# Side-chain swaps in a minibinder for a Salinimonas DUF2750 protein

An exposed strand edge poses a double problem for a binder. Its backbone needs hydrogen-bond partners in the proper register, while the surrounding side chains, some oily and some charged, need neighbours that make up for the water they lose. The target here, a DUF2750 domain-containing protein from Salinimonas, presents such an edge between loops and a helical face.

Target sequence: MFPETITTTLSSAIVKQAASLDASQRQELFLHYVEKAGQIWMKQGRDGYVMIAPDQAEAVADFSAILPLWPHKDLVHLWAPANSQDSEPANVSLDDFCETWLPGLQKNNIGLLLFPTDEDAGVVLSADELSDSLFESDNKRG

Starting minibinder, 74 residues: MLKIYLAYLKPIYKEDNFFIFIIYFANEDGDIVYFIVSLFDGKDLYTYKGNAKKEDKKKEAEEIAEKILEKIKQ

All structures and binding outcomes here are computed, not measured.

At the start, binder Ala7 and Leu9 pair backbone to backbone with target Met51 and Tyr49, while binder Phe19, Phe21 and Phe40 lie along the helical face. Each round applies swaps to the parent, the best design so far. Swaps are always in the binder, and target residues are labelled as such.

## The N-terminal loop and the strand edge

Round 1 swaps Met1 to Ser, Ile4 to Tyr, Asp16 to Gly and Phe40 to Tyr. With these in place, predicted binding rises. Ile4 has no lasting partner, whereas the broader Tyr4 rests against target Ile52, Ala53 and Pro54. Nearby, binder Lys3 and Tyr5 gain hydrogen bonds to target Asp55. Tyr40 keeps the old ring's contacts with target Pro103, Gly104 and Lys107, and positions 1 and 16 stay off the interface. A better-seated N-terminal loop is a plausible cause, though no swap is isolated. All four carry forward into the new parent.

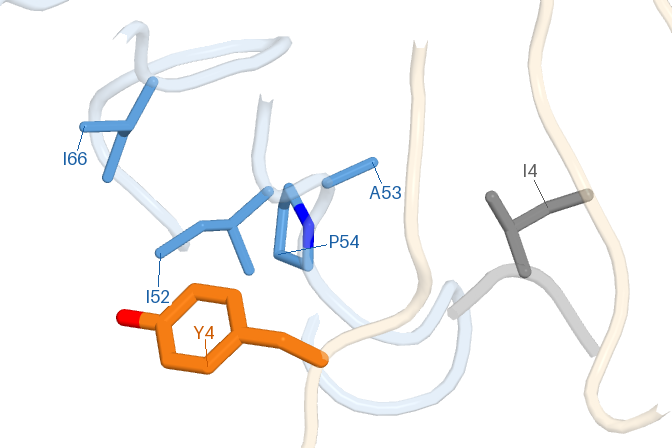
Ile4 to Tyr by target Ile52, Ala53 and Pro54, with the old binder laid onto the new pose (old side chain gray, new one orange, target residues blue). Dashes in these pictures mark polar contacts in a single prediction; some don't hold up in repeat predictions, and the text doesn't count them.

Round 2 puts Tyr5 to His and Lys10 to Arg in the binder, which is predicted to be on par with the parent. His5 keeps the backbone hydrogen bond to target Ala53 but gives up tyrosine's contacts with target Asp55, and binder Tyr4 loses some packing. Arg10, like lysine, only grazes the target loop around Asp47. The lost contacts appear dispensable, and the parent stays.

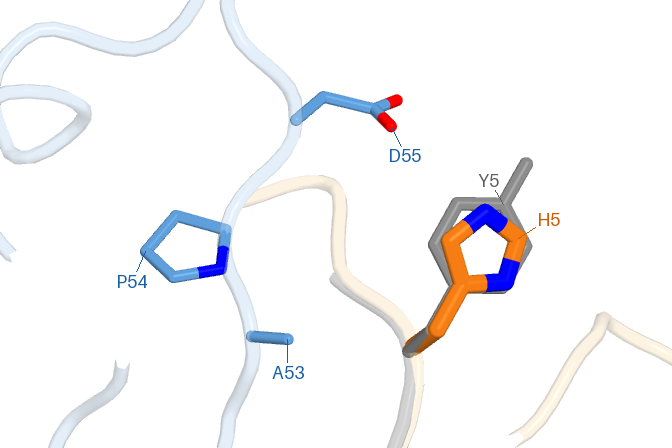
Tyr5 to His beside target Ala53, Pro54 and Asp55.

Round 3 swaps Leu9 to Tyr and Ile32 to Glu. The modelled interaction with the target suffers badly. In the parent, Leu9 nestles against target Met51 and Trp101, and Ile32 brushes target Asp47. The variant cannot be placed reliably, so any explanation is inference: a phenol may fit the leucine's site poorly, and glutamate may be repelled by the aspartate.

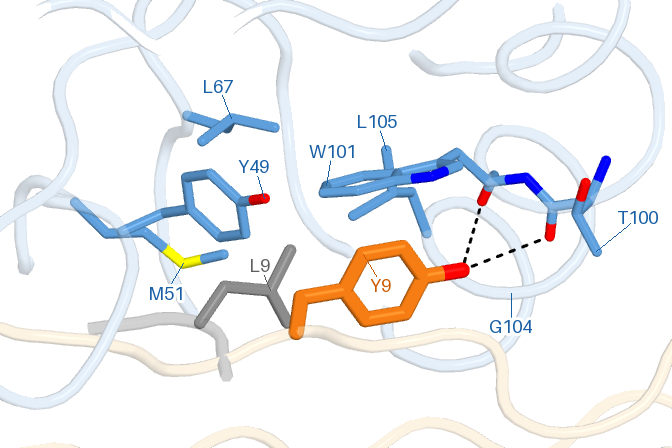
Leu9 to Tyr among target Tyr49, Met51, Trp101 and Leu105.

Round 4 brings Lys3 to Asn, Leu6 to Val, Leu9 to Lys and Lys14 to Gln. With these, the computed affinity for the target falls steeply. No trustworthy complex emerges. Judging from the parent, Lys9 would push a charge against nonpolar target Met51 and Trp101, Gln14 would forfeit a salt bridge to target Asp96, and Val6 would have less reach toward target Pro81.

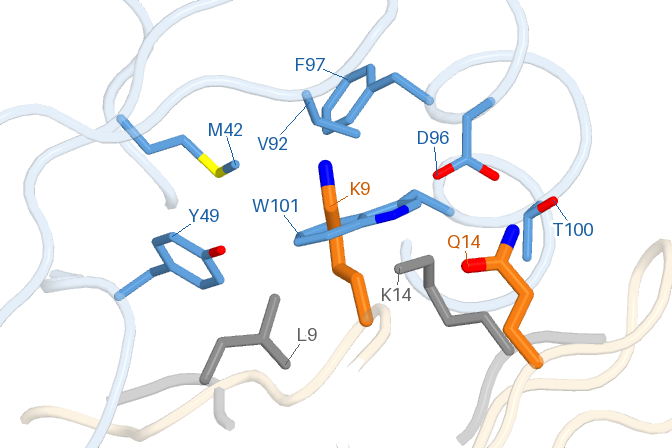
Leu9 to Lys and Lys14 to Gln, laid onto the parent's pose near target Tyr49, Asp96, Thr100 and Trp101.

Round 5 swaps Leu6 to Thr and Lys14 to Arg. With both in place, predicted binding falls. Arg14 preserves the salt bridge to target Asp96. Thr6 trades leucine's packing against target Pro81 for hydrogen bonds to target Asn83 and the target Met51 backbone, while binder Lys3 and Tyr5 lose their backbone pairing. New hydrogen bonds must repay the cost of shedding water, and these may not cover the lost packing as well.

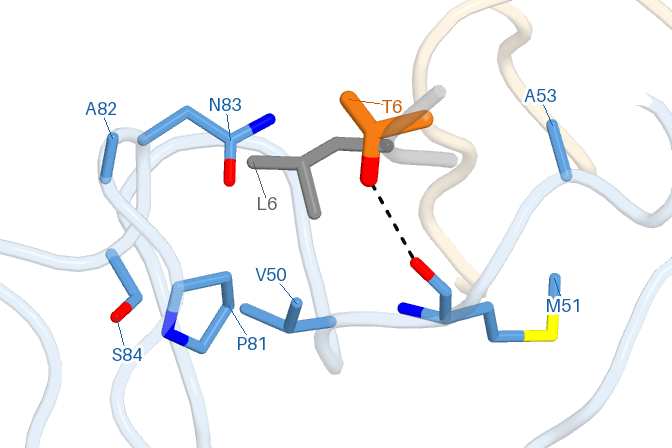
Leu6 to Thr near target Met51, Pro81 and Asn83.

Round 6 combines Lys3 to Tyr, Lys10 to Asp, Phe19 to Tyr and Ile32 to Lys: by prediction, a far poorer binder than the parent. Tyr3 leans on target Ile52 but loses the backbone bond to target Asp55. Tyr19 keeps target Thr100 and lets go of target Trp101, which binder Phe21 now touches instead. Asp10 sets an acid near target Asp47, and Lys32 finds no regular partner. Disturbed aromatic packing and charge repulsion could both contribute.

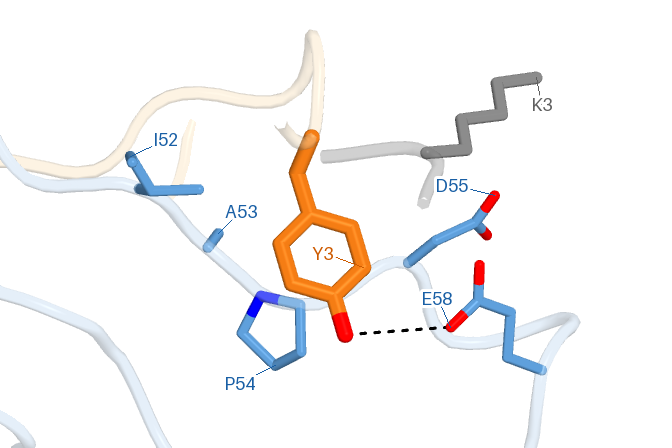
Lys3 to Tyr beside target Ile52, Pro54 and Asp55.

## The patch between target Met51 and Trp101

Round 7 pairs Leu9 to Tyr with Phe21 to Leu. The predicted interaction between the target and this variant suffers greatly. Tyr9 still meets target Met51 and Trp101 and reaches target Leu105, but its backbone bond to target Tyr49 is gone. Leu21 retains almost none of the ring's contact with target Gly104 and Asn108, and binder Phe19 leaves target Trp101. Added bulk at one position apparently does not replace bulk removed at the other.

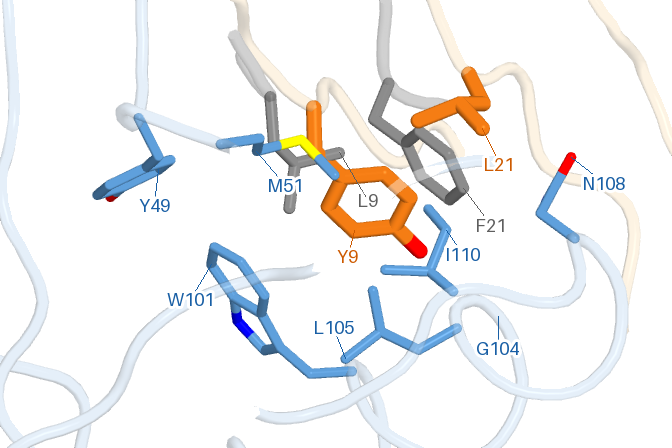
Leu9 to Tyr and Phe21 to Leu with target Met51, Trp101, Leu105 and Asn108.

Round 8 pairs Leu9 to Tyr with Lys58 to Asn. With these swaps, the expected affinity falls sharply. This time Tyr9 keeps its backbone bond and adds target Leu105 and Ile110 to its neighbours. However, Asn58 reduces a salt bridge with target Asp47 to a hydrogen bond, and the binder's N-terminal loop shifts. Tyr9 has now fared badly with three different companions, which suggests that the site prefers leucine even though tyrosine touches more of it.

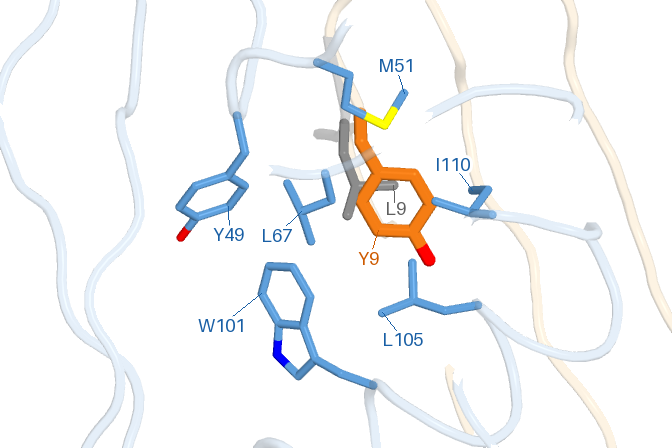
Leu9 to Tyr with target Tyr49, Met51, Trp101, Leu105 and Ile110.

## The helical face and the target's Asp47 loop

Round 9 swaps Lys3 to Glu, Ile32 to Met, Ser38 to Thr and Tyr40 to Arg. With these in place, modelled binding drops a long way. None of the new residues holds on to the target. The hydrogen bond from Ser38 to target Asn108 disappears although threonine also has a hydroxyl, and Arg40 abandons the ring's seat on target Pro103, Gly104 and Lys107. A flexible cation probably suits that surface poorly, especially beside a lysine.

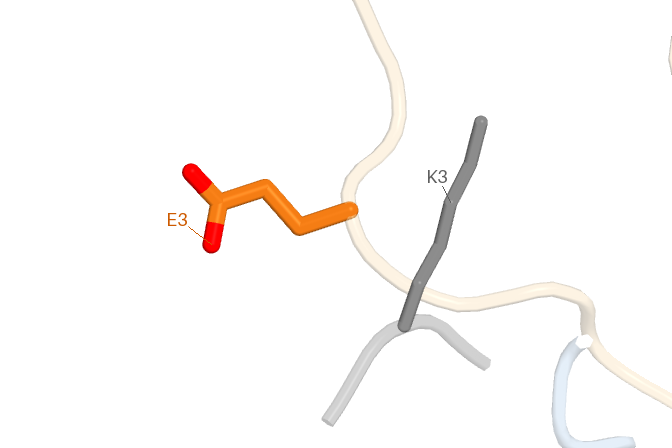
Lys3 to Glu, with the old binder laid onto the new pose and no target residue near enough to draw.

Round 10 introduces Lys3 to His, Tyr8 to Lys, Lys10 to Thr and Tyr40 to Leu, giving what is predicted to be a much poorer binder than the parent. Its position on the target is too uncertain to read contacts from. Two rings go at once: Tyr8, which covers target Asp47, Gly48 and Val50, and Tyr40 on the helical face. Both lie over a target glycine, where a flat ring can approach the backbone closely, and their replacements may fit less well.

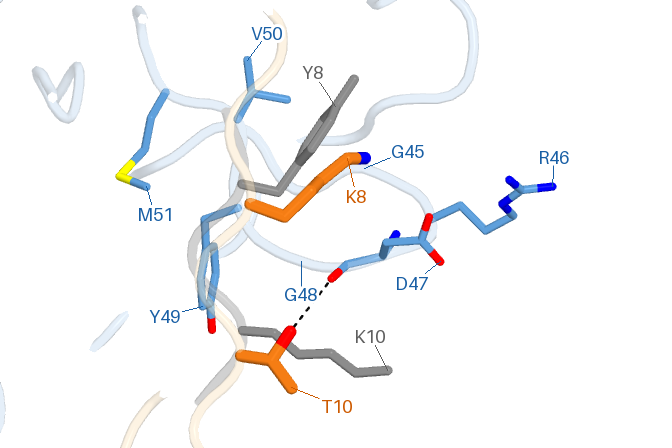
Tyr8 to Lys and Lys10 to Thr near target Asp47, Gly48 and Val50.

## The strand edge and the target's Asn83 loop

Round 11 swaps Leu6 to Tyr, Ala7 to Met, Ser38 to Asn and Leu45 to Met. The computed interaction suffers heavily. Met7 keeps alanine's backbone bond to target Met51 and extends to target Ala53 and Ala65. Meanwhile Tyr6 loses target Pro81, Asn38 fails to keep the hydrogen bond to target Asn108, and Met45 slides from that asparagine toward target Gly104. Losses on both sides of the paired strand may outweigh the added packing.

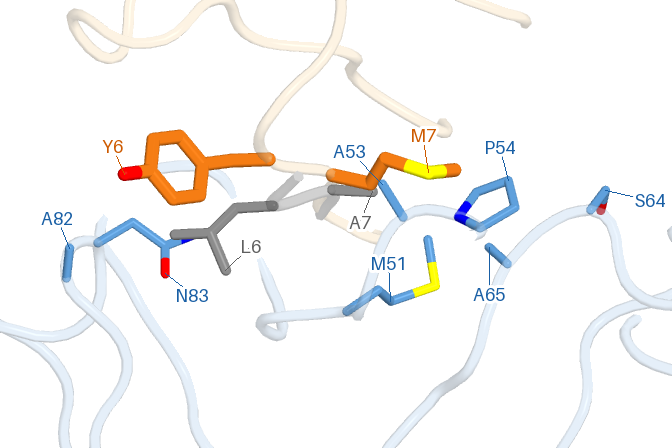
Ala7 to Met and Leu6 to Tyr with target Met51, Ala53, Ala65 and Asn83.

Round 12 swaps Ala7 to Met and the binder's Asn51 to Asp. With this pair, predicted affinity falls far below the parent's. Met7 again reaches target Ala53 and Ala65, while binder Lys3 and Tyr4 lose contacts along the target stretch from Ala53 to Asp55. Binder position 51 makes no persistent contact in either form. The contacts do not explain so large a drop.

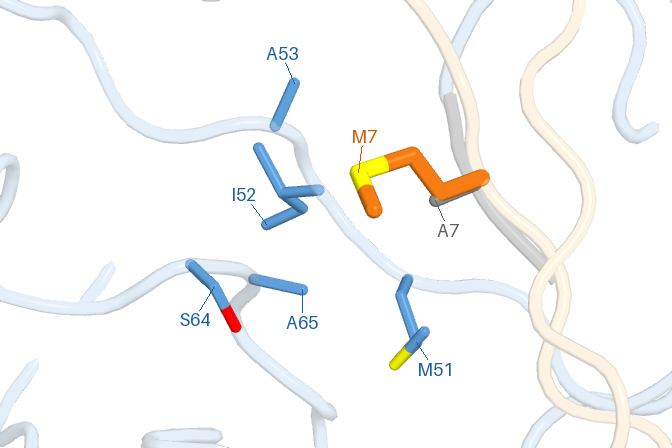
Ala7 to Met near target Met51, Ala53 and Ala65.

Round 13 swaps Leu6 to Met and Pro11 to Leu. With both in place, predicted binding stays about level. Met6 retains target Pro81 and Asn83 and adds target Ile52 and Ser84. Leu11 loses proline's packing against target Tyr49 and Trp101, although binder Leu9 now rests against that tyrosine. A gain and a loss may cancel, or both swaps may matter little. The round 1 design remains the parent.

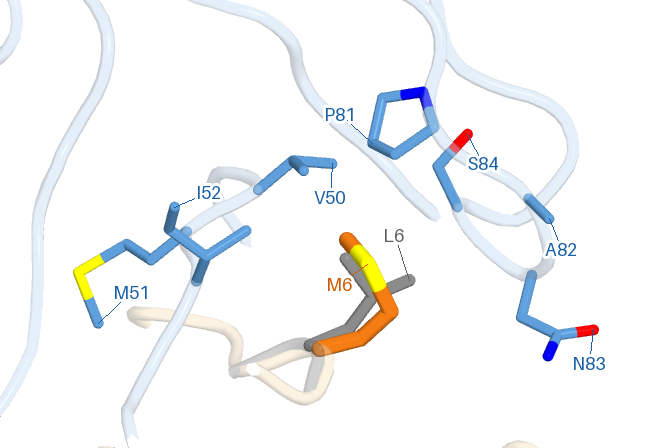
Leu6 to Met among target Ile52, Pro81, Asn83 and Ser84.

Round 14 puts Leu6 to Met, Tyr8 to Phe, Phe19 to Trp and Phe25 to Pro in the binder, which is expected to bind far more weakly than the parent. There is no dependable structure of the complex. Proline removes a ring that touches target Ala53 and takes a backbone NH out of the binder's second strand, so it could disturb the sheet. Trp19 might also crowd target Thr100 and Trp101.

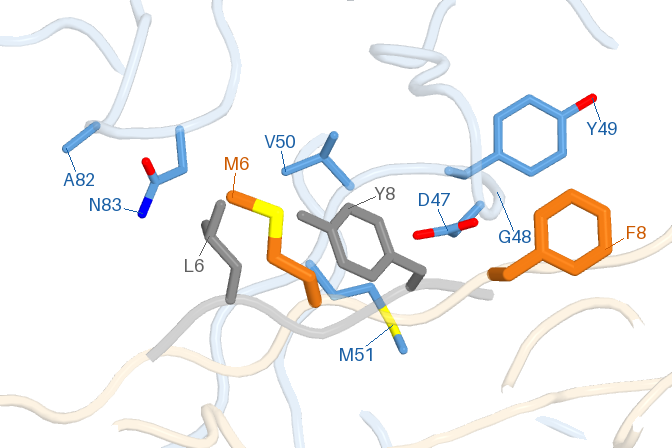
Leu6 to Met and Tyr8 to Phe, laid onto the parent's pose by target Asp47, Val50 and Asn83.

Round 15 swaps Ala7 to Met and Glu15 to Ile. The predicted interaction with the target benefits. Met7 spans target Met51, Ala53 and Ala65, where alanine reaches only the first. Position 15 stays off the target, but nearby binder Asn17 gains a hydrogen bond to the target Glu99 backbone, and binder Phe18 and Phe21 settle against target Pro103 and Trp101, respectively. The N-terminal hydrogen bonds to target Asp55 are lost.

Isoleucine favors strand geometry and may steady this end of the sheet. Since Met7 makes the same contacts in rounds 11 and 12, its packing alone cannot explain the gain. Both swaps carry forward into the new parent.

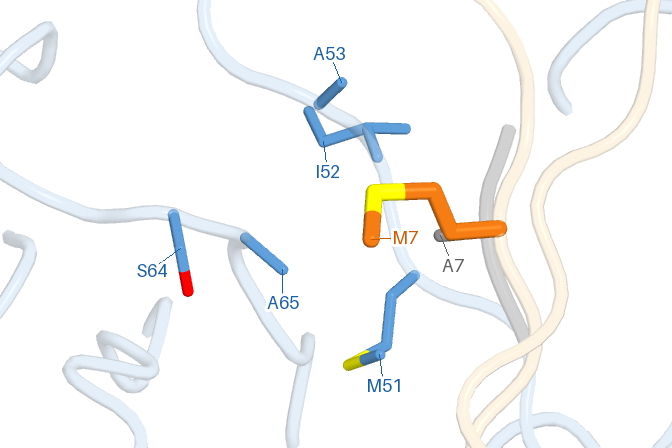
Ala7 to Met with target Met51, Ile52, Ala53, Ser64 and Ala65.

## The binder's sheet and the rim of the site

Round 16 swaps Glu28 to Tyr and Leu45 to Arg. With these, the modelled affinity falls steeply. Tyr28 keeps the backbone hydrogen bond to target Asn83. Arg45 stays against target Lys107 and adds a hydrogen bond to target Asn108, but binder Asn17, Phe18 and Phe19 each lose a contact on the helical face. A positive charge beside the lysine may nudge the sheet out of place.

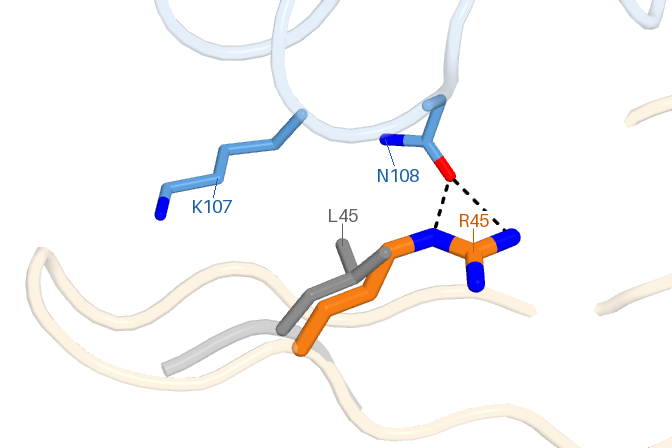
Leu45 to Arg beside target Lys107 and Asn108.

Round 17 swaps Tyr4 to Ile, Tyr5 to Leu, Leu6 to Ser and Ile23 to Trp. With these in place, computed binding falls sharply, and no credible bound arrangement is found. In this parent both tyrosines only skim the target, so the other swaps are likelier causes. Ser6 removes nonpolar cover from target Pro81, and Trp23 adds a large ring where isoleucine already lies near target Met51, Asn108 and Ile110.

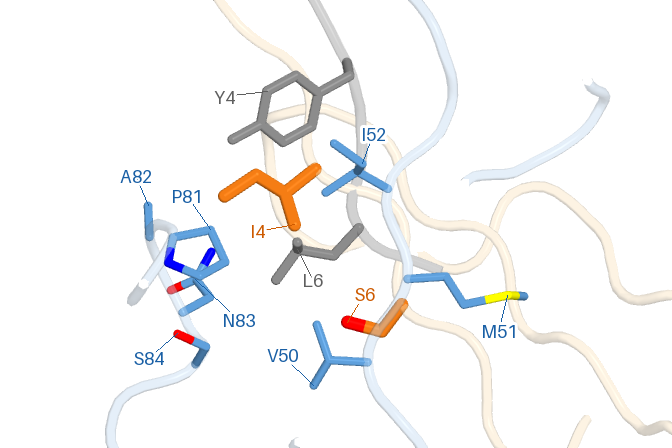
Leu6 to Ser and Tyr4 to Ile, laid onto the parent's pose near target Ile52, Pro81 and Asn83.

Round 18 combines Tyr4 to Phe, Ile23 to Tyr, Tyr40 to Lys and Leu45 to Phe: a far poorer binder than the parent, as predicted here. How it would sit on the target is unresolved. Tyr23 may overfill the space beside target Met51, as suspected for tryptophan, while Lys40 replaces a packed ring with a charge next to target Lys107.

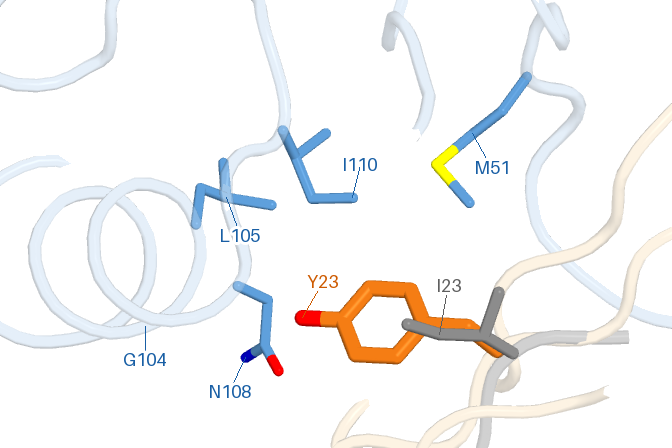
Ile23 to Tyr among target Met51, Leu105, Asn108 and Ile110.

Round 19 swaps Pro11 to Gly, Tyr24 to Arg, Gly30 to Lys and Ser38 to Asp. The modelled interaction suffers severely, leaving no reliable complex to inspect. In the parent, Pro11 touches target Tyr49 and Trp101, Tyr24 rests on target Asp47, and Ser38 bonds to target Asn108. All those contacts are at risk, and adding glycine to a strand while removing one from a loop may also strain the fold. The parent stays.

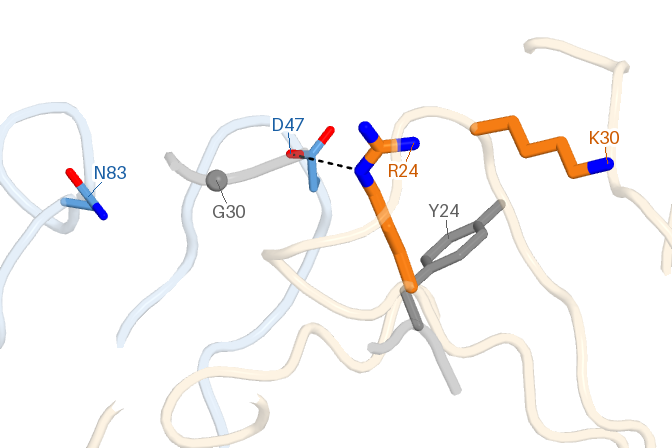
Tyr24 to Arg and Gly30 to Lys near target Asp47 and Asn83.

## The whole interface

The best design comes from round 15. It carries Met1 to Ser, Ile4 to Tyr, Ala7 to Met, Glu15 to Ile, Asp16 to Gly and Phe40 to Tyr. It is predicted to bind far better than the start, with a confidently modelled interface.

Final sequence: SLKYYLMYLKPIYKIGNFFIFIIYFANEDGDIVYFIVSLYDGKDLYTYKGNAKKEDKKKEAEEIAEKILEKIKQ

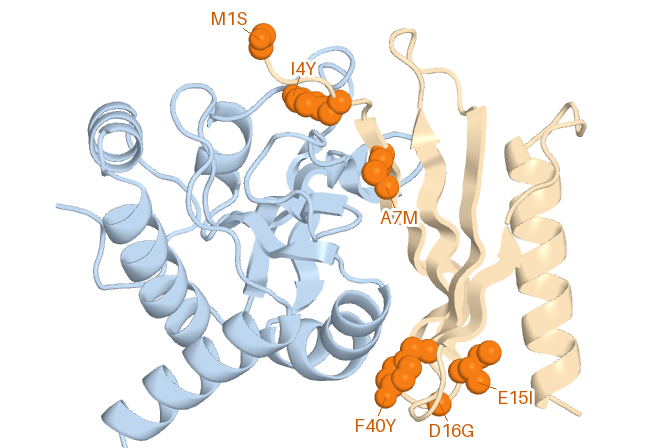
The final complex, with the target pale blue, the binder pale orange and side chains that differ from the start as orange spheres.

The predictions favor a binder whose first strand pairs with target Met51 and Tyr49 through positions 7 and 9, with nonpolar side chains around that pairing. Leucine suits position 9, leucine or perhaps methionine suits position 6, and a ring at position 8 covers target Gly48. Methionine at position 7 reaches further than alanine, though its outcome varies with the accompanying swaps.

On the helical face, they favor Phe19 and Phe21 around target Trp101, an aromatic ring at position 40, and a small serine at position 38 bonded to target Asn108. At the rim, binder Lys58 supplies a salt bridge to target Asp47, whereas the bonds to target Asp55 appear expendable.

They disfavor tyrosine or lysine at position 9, small polar residues at 6, large rings at 23, positive charges at 40 or 45, and proline at 25. Each warning is an inference from swaps made in groups. Several poorer variants gain contacts, so a new contact is best judged by whether the strand pairing and the packing on the helical face survive alongside it.